Mutating a nanobody against a bacterial AbiEii/AbiGii family protein

The target was a bacterial protein of the nucleotidyl transferase AbiEii/AbiGii toxin family.

Target sequence: MDISLNEPICAATEMMLDASHQLRVATIEDIVAEKLRALLQQPIRNRDRRQDLLDLAIVLSSDTELDRERVARFLIRKAAARRVPVSRAAFHDPDVLIRAERDYSALRTTTRHRFAPFVDADALLHAFVATLPIPEH

Starting nanobody sequence: QVQLQESGGGLVQAGGSLRLSCAASGSSKSFNAMGWYRQAPGKQREFVAISASGFTLYAGSVKGRFTISRDNAKNTVYLQMNSLEPEDTAVYYCNVRDGYTDYWGQGTQVTVSA

Modelled complex:
Amino acid sequence: MDISLNEPICAATEMMLDASHQLRVATIEDIVAEKLRALLQQPIRNRDRRQDLLDLAIVLSSDTELDRERVARFLIRKAAARRVPVSRAAFHDPDVLIRAERDYSALRTTTRHRFAPFVDADALLHAFVATLPIPEH
Amino acid sequence: QVQLQESGGGLVQAGGSLRLSCAASGSSKSFNAMGWYRQAPGKQREFVAISASGFTLYAGSVKGRFTISRDNAKNTVYLQMNSLEPEDTAVYYCNVRDGYTDYWGQGTQVTVSA
Repeated sequence: MDISLNEPICAATEMMLDASHQLRVATIEDIVAEKLRALLQQPIRNRDRRQDLLDLAIVLSSDTELDRERVARFLIRKAAARRVPVSRAAFHDPDVLIRAERDYSALRTTTRHRFAPFVDADALLHAFVATLPIPEH
Repeated sequence: QVQLQESGGGLVQAGGSLRLSCAASGSSKSFNAMGWYRQAPGKQREFVAISASGFTLYAGSVKGRFTISRDNAKNTVYLQMNSLEPEDTAVYYCNVRDGYTDYWGQGTQVTVSA
């Protein structure tokens, strides 16, 4: 996350995310898109990205308005650069979800933010992706 | 397996109210989340409201006018829609999430006339 002290957007981003993420400011849509891409890439890279799911849950449950068109454009671009397929169906792949759930509950003891249980973080992700303007397949 | 039955849609004048219901059958267990989405002709599907174990969330455009509630014993979610506007006209879809699986209803039409 990128934050610039000279930009109104940076100040707004700073207010919406904790101070530890304020050193560089990208738009909140760019940050959300990067985390979504990371979740989709989990089976490809054989990685577990449970922290990205929690981080998304914090953003998606906040009062922050997100430009869904912008998130989708950024996601498609970031995923193409990594040869990661993007679709609503890809977010429903059990391998994406199972990997994000592995040791997710352990984040309760290490998070600097409030903790959202996996079932709630999963529900927030699903609710957001269901309205994201990306291909169905 | 899980089947969803929406009801309560219809035609109403602006300023009126409707209550949507969605009953889930084919499972005896509570669901992780139950919610409502809508889609108007020529527009993308839009989030309306969700009731999950740890939170309730509304789209900004309906906050204060719509209320989601659920009866876990009946596996039923409700959407009380007050102060309806023509812009609320859409097909309303029930969604329930159980584990990693989403189930969607067939949709119920809500039409708000000026």

All structures and mutational effects were computed rather than measured.

The first mutant combined I50→F and S53→N in CDR2 with Y100→V in CDR3, and ranked worse than the starting design, which remained the baseline. F50 reached more of the target helix, but N53 lost the serine's hydrogen bond to target D120. Valine kept the contact with target L97 while giving up I98, F118 and a hydrogen bond to E101. These losses may have outweighed the added packing.

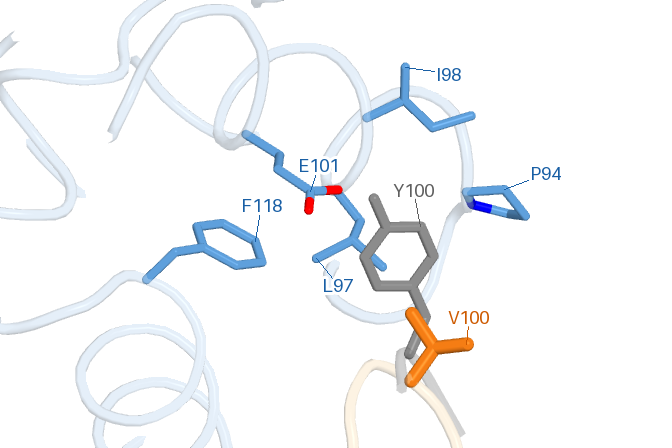
Y100→V, with the old side chain gray, the new one orange and target P94, L97, I98, E101 and F118 blue. Each close-up shows one of several predicted models, with close polar atoms joined by dashes; only those that persist from model to model count as bonds in the text.

S30→P in CDR1, with R97→Y and D102→E in CDR3, was predicted to be helpful and became the baseline. Arginine had formed a salt bridge with target D122; tyrosine hydrogen-bonded to D122 and H126 and lay against both and A123. E102 traded a hydrogen bond to target H92 for packing, and P30 made no lasting contact. A ring with a polar tip plausibly suited this partly polar patch, although no mutation was isolated.

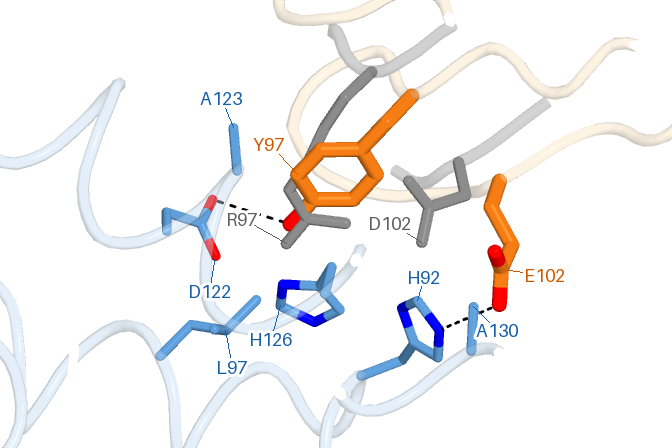
R97→Y and D102→E beside target H92, D122, A123 and H126.

A52→Y in CDR2, with G99→D and Y100→F in CDR3, ranked far worse. The complex could not be modelled reliably, leaving the cause open. The small A52 and G99 had lain near target D120 and D122 respectively, so crowding and charge repulsion were both possible.

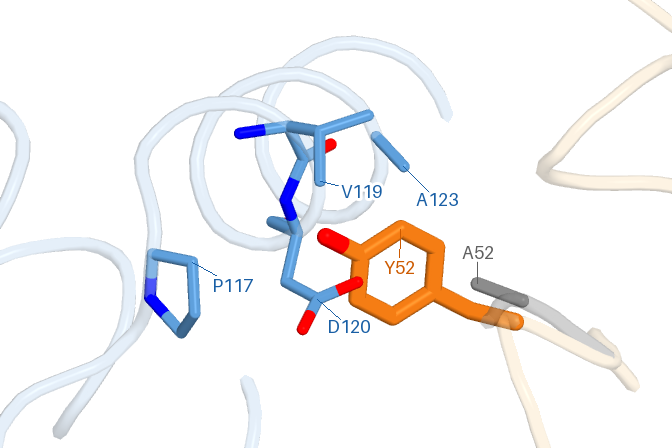
A52→Y laid onto the earlier pose, near target P117, V119, D120 and A123.

Y100→D alone was expected to hurt greatly. Both side chains only grazed target H92, although binder E102 lost its packing there. An extra negative charge may have been unwelcome near a surface carrying several acidic residues.

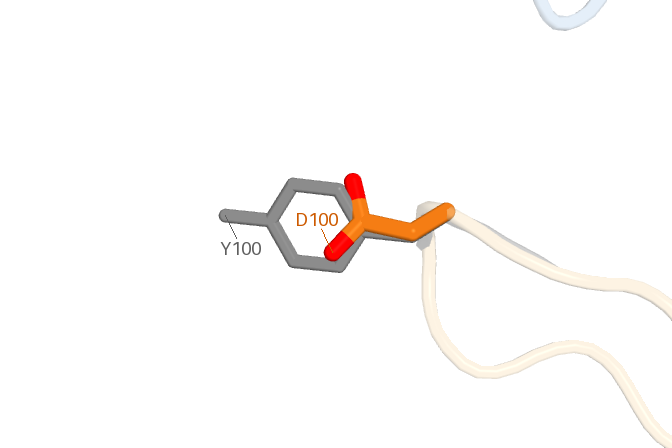
Y100→D, with no target residue close enough to be drawn.

Pairing G54→D in CDR2 with Y97→S was predicted to be very harmful. No dependable pose emerged. Serine was probably too short to replace the tyrosine on target D122, A123 and H126, while aspartate put a negative charge where the binder's backbone had bonded to target D120.

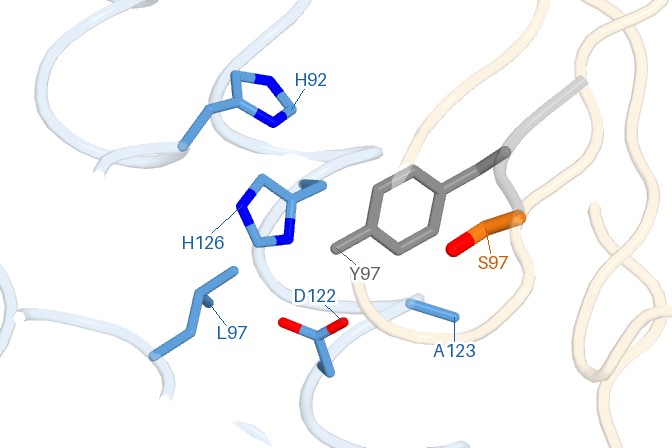
Y97→S near target H92, D122, A123 and H126.

The CDR2 mutant F55→W ranked far worse. Tryptophan still covered target D120, A123 and L124, and even added a hydrogen bond to D120. However, binder G54 lost its backbone bond to that aspartate, and binder E102 left target H92. The larger ring may have disturbed the fit of its neighbours.

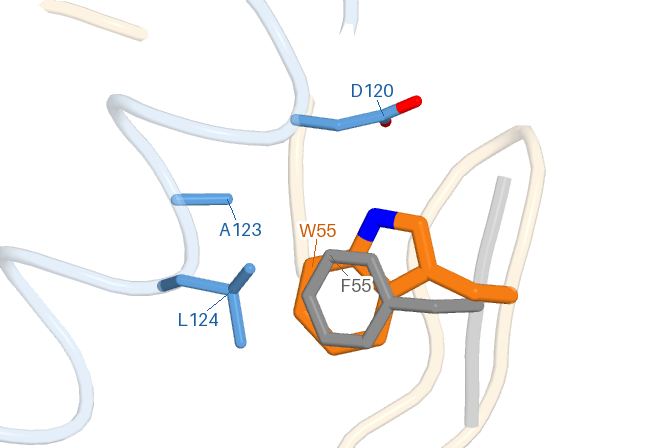
F55→W against target D120, A123 and L124.

G54→K together with G99→S was expected to hurt. Lysine preserved the backbone bond to target D120 and added packing against P117 and D120, while S99 stayed peripheral. Contacts were also gained elsewhere, but the hydrogen bonds from binder Y37 to the target A127 backbone and from binder Y97 to target H126 disappeared, perhaps at greater cost.

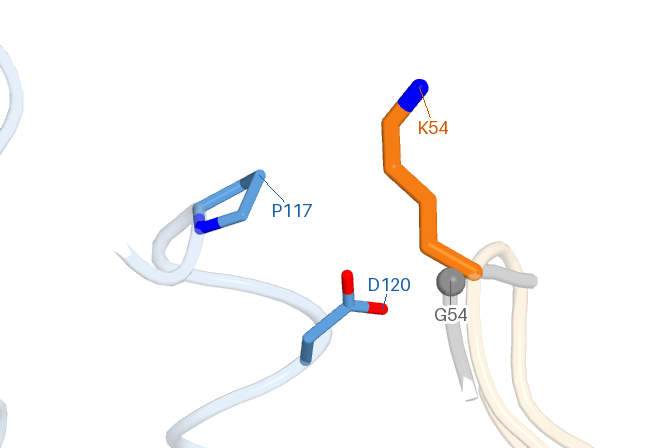
G54→K beside target P117 and D120.

Y100→R ranked better and was carried forward. Like tyrosine, arginine merely brushed target H92, so direct contacts did not explain the gain. Given the opposite result with aspartate, a longer-range attraction to the target's acidic residues was a reasonable inference.

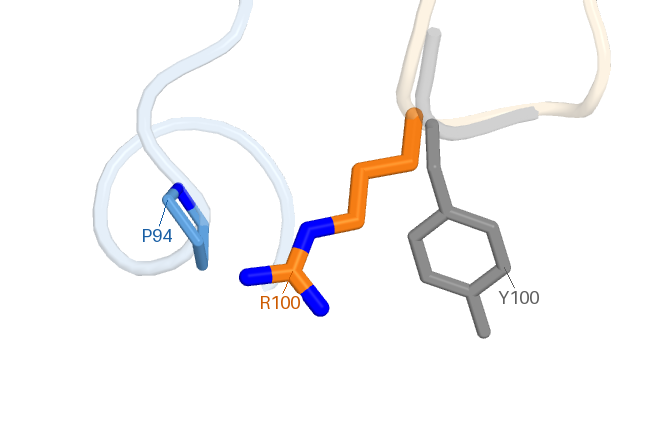
Y100→R near target P94.

F55→S was predicted to be strongly harmful. The ring had rested on target D120, A123 and L124, whereas serine scarcely reached L124. As with tryptophan, binder G54 lost its backbone bond to target D120, suggesting that phenylalanine helped seat CDR2 in this pose.

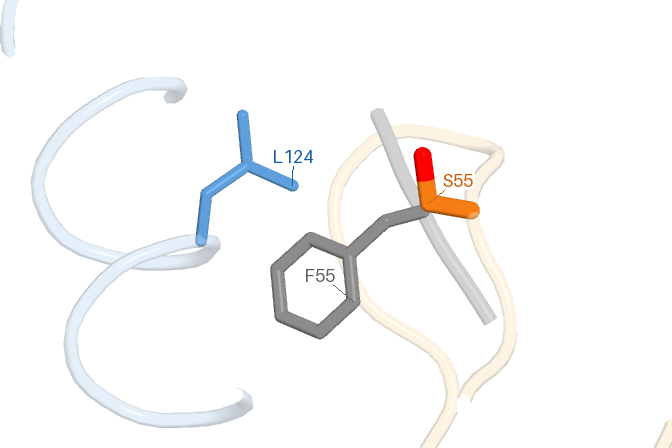
F55→S near target L124, with the old binder laid onto the new pose.

In CDR3, D98→P ranked far below the baseline. The aspartate had made no steady contact with the target, yet the mutant could not be placed with confidence. Proline restricts the backbone and may have distorted the loop next to binder Y97.

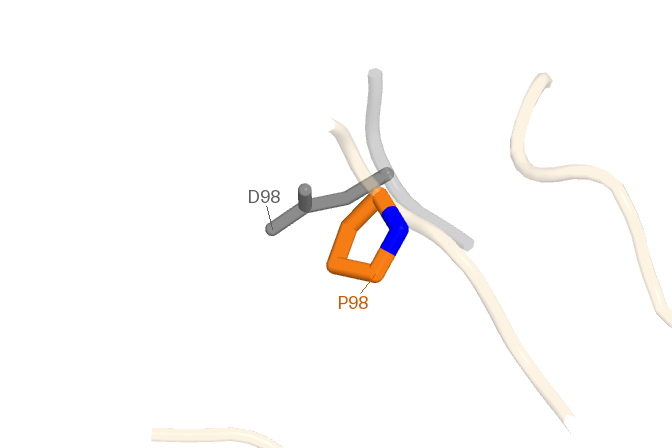
D98→P laid onto the earlier pose, with no target residue close enough to be drawn.

The CDR3 combination Y97→R, G99→S and E102→D was expected to hurt. Arginine restored the salt bridge to target D122 and hydrogen-bonded to H92 and H126, and binder D102 also bonded to target H92. S99 made no steady contact. The new polar bonds apparently did not repay the loss of tyrosine's packing against target H92, D122 and A123.

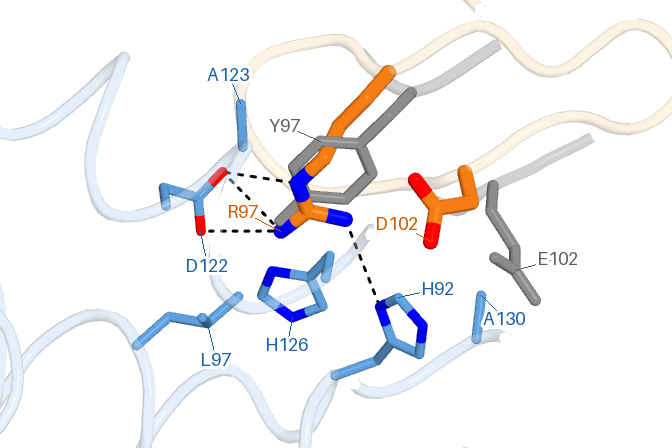
Y97→R and E102→D among target H92, D122, A123 and H126.

L57→D in CDR2 ranked far worse. Leucine had lightly touched target L60, S61 and L124; aspartate found no partner, and binder Y37 lost its bond to the target A127 backbone. A carboxylate is costly to strip of water, and probably suited this largely nonpolar edge poorly.

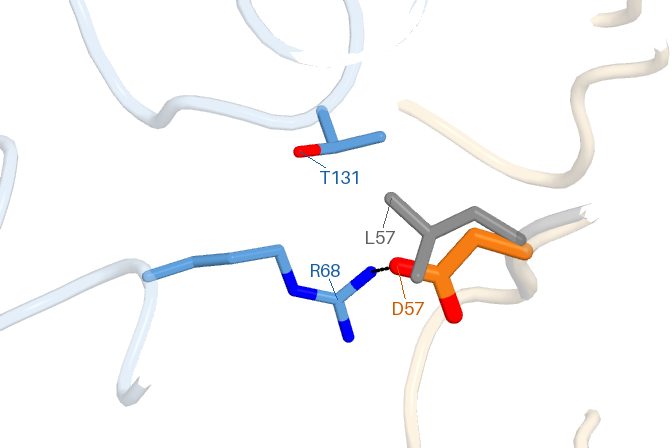
L57→D near target R68 and T131, with the old binder laid onto the new pose.

F55→S with the adjacent T56→M was predicted to be helpful, and both entered the baseline. Serine again gave up the ring's packing, and neither residue at position 56 held a target contact. The pose shifted: framework R45 formed a salt bridge with target E136 and framework F47 settled on target A130 and T131, while binder N32 and Y37 lost contacts. Because F55→S alone had ranked far below the same baseline, methionine made the difference in this pairing, perhaps by altering the loop's shape.

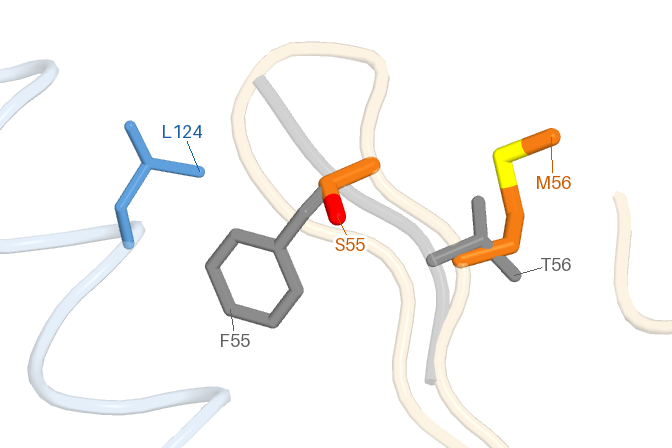
F55→S and T56→M with target L124, the old binder laid onto the new pose.

N32→F in CDR1 ranked worse. Asparagine had skimmed target V119 and A123, and phenylalanine packed against V119 and D122. Covering a carboxylate with a nonpolar ring may have carried a penalty, but the contacts gave no clear explanation.

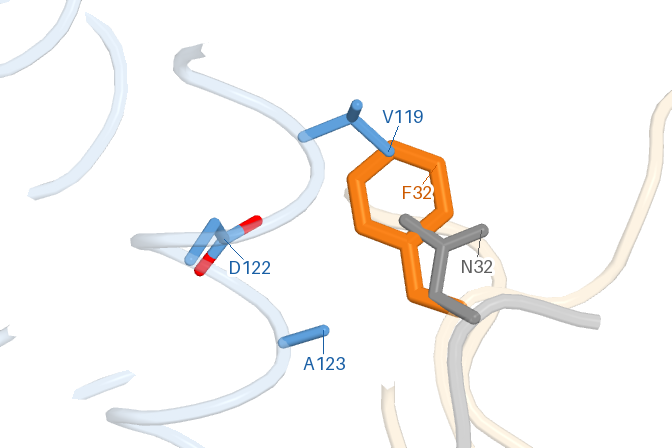
N32→F beside target V119, D122 and A123.

On its own, Y97→R was expected to hurt severely. Arginine paired with target D122 and touched A123 but abandoned H92 and H126. The pose moved, breaking the salt bridge between binder R45 and target E136. This single mutation suggested that packing against the histidines mattered more than a complementary charge.

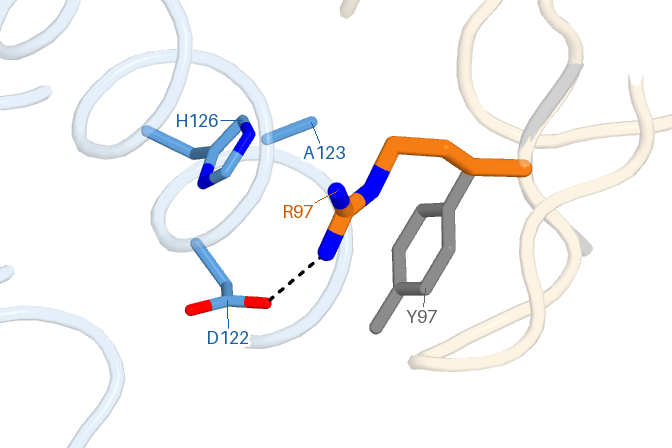
Y97→R near target D122, A123 and H126, with the old binder laid onto the new pose.

A33→P in CDR1 with S53→A in CDR2 ranked far worse. Proline gained packing against target A123, H126 and A127. Alanine stayed against target D120 and L124 but lacked the hydroxyl that had bonded to D120. Either that loss or backbone strain from proline could have been responsible.

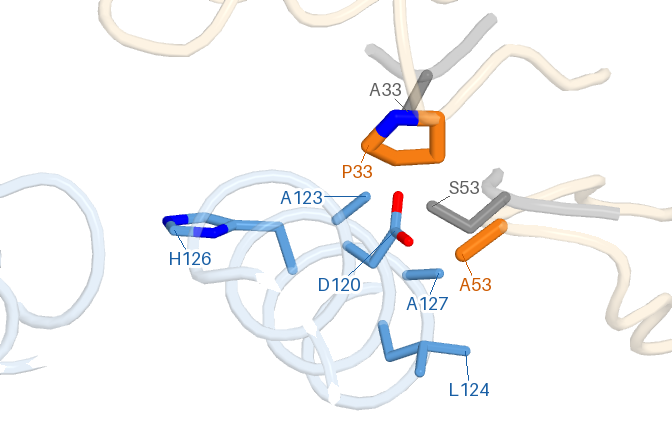
S53→A and A33→P along target D120, A123, L124, H126 and A127.

Y97→H was predicted to be very harmful. No reliable complex was obtained. An aromatic ring alone seemed insufficient, possibly because the shorter, more polar histidine could not both cover the target's histidines and reach its D122.

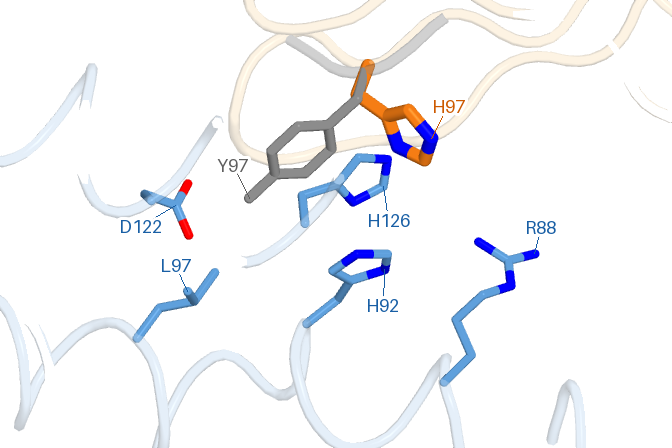
Y97→H laid onto the earlier pose, near target R88, H92, D122 and H126.

The mutant carrying M56→I, Y97→R and R100→Y ranked far worse. Y100 hydrogen-bonded to target E101 and lay against F118 and V119, while I56 stayed out of contact. As with Y97→R alone, the pose shifted, position 97 left the target's histidines and binder R45 lost its salt bridge, so the arginine may have accounted for much of the decline.

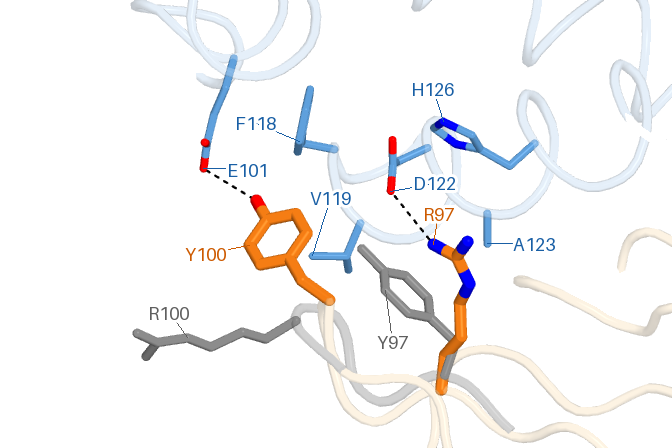
Y97→R and R100→Y near target E101, F118, V119, D122 and H126, with the old binder laid onto the new pose.

The best design carried S30→P, F55→S, T56→M, R97→Y, Y100→R and D102→E. It ranked far better than the start, and its interface was predicted with confidence.

Final sequence: QVQLQESGGGLVQAGGSLRLSCAASGSSKPFNAMGWYRQAPGKQREFVAISASGSMLYAGSVKGRFTISRDNAKNTVYLQMNSLEPEDTAVYYCNVYDGRTEYWGQGTQVTVSA

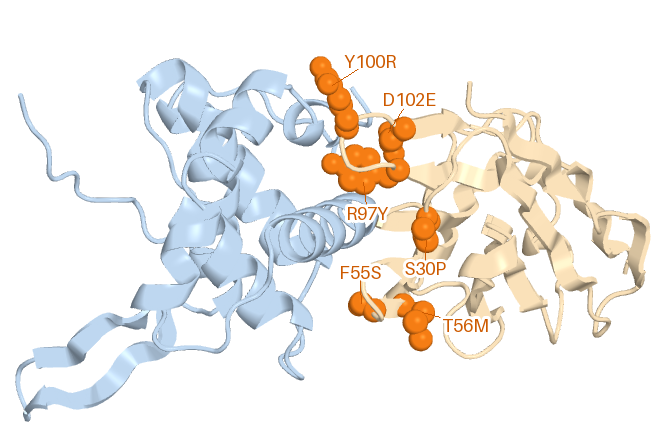
The final complex, with the target pale blue, the binder pale orange and side chains that differ from the start as orange spheres.

The predictions favored tyrosine at binder position 97, packed against target H92 and H126 and hydrogen-bonded to D122. Beside it, binder E102 touched the same histidines and paired with target R88. In CDR2, the favored design offered a small hydrogen-bonding S53 to target D120 and nonpolar I50, A52 and L57 to the target's A123, A127 and T131. Framework F47 extended that packing, and framework R45 met target E136. Arginine was preferred at position 100 despite little contact, and serine at 55 only alongside M56.

The predictions disfavored aspartate at binder positions 57 and 100, arginine or histidine at 97, proline at 98, tryptophan at 55 and phenylalanine at 32. Added contacts often accompanied a worse ranking, especially when existing hydrogen bonds or the tyrosine's packing were lost in exchange.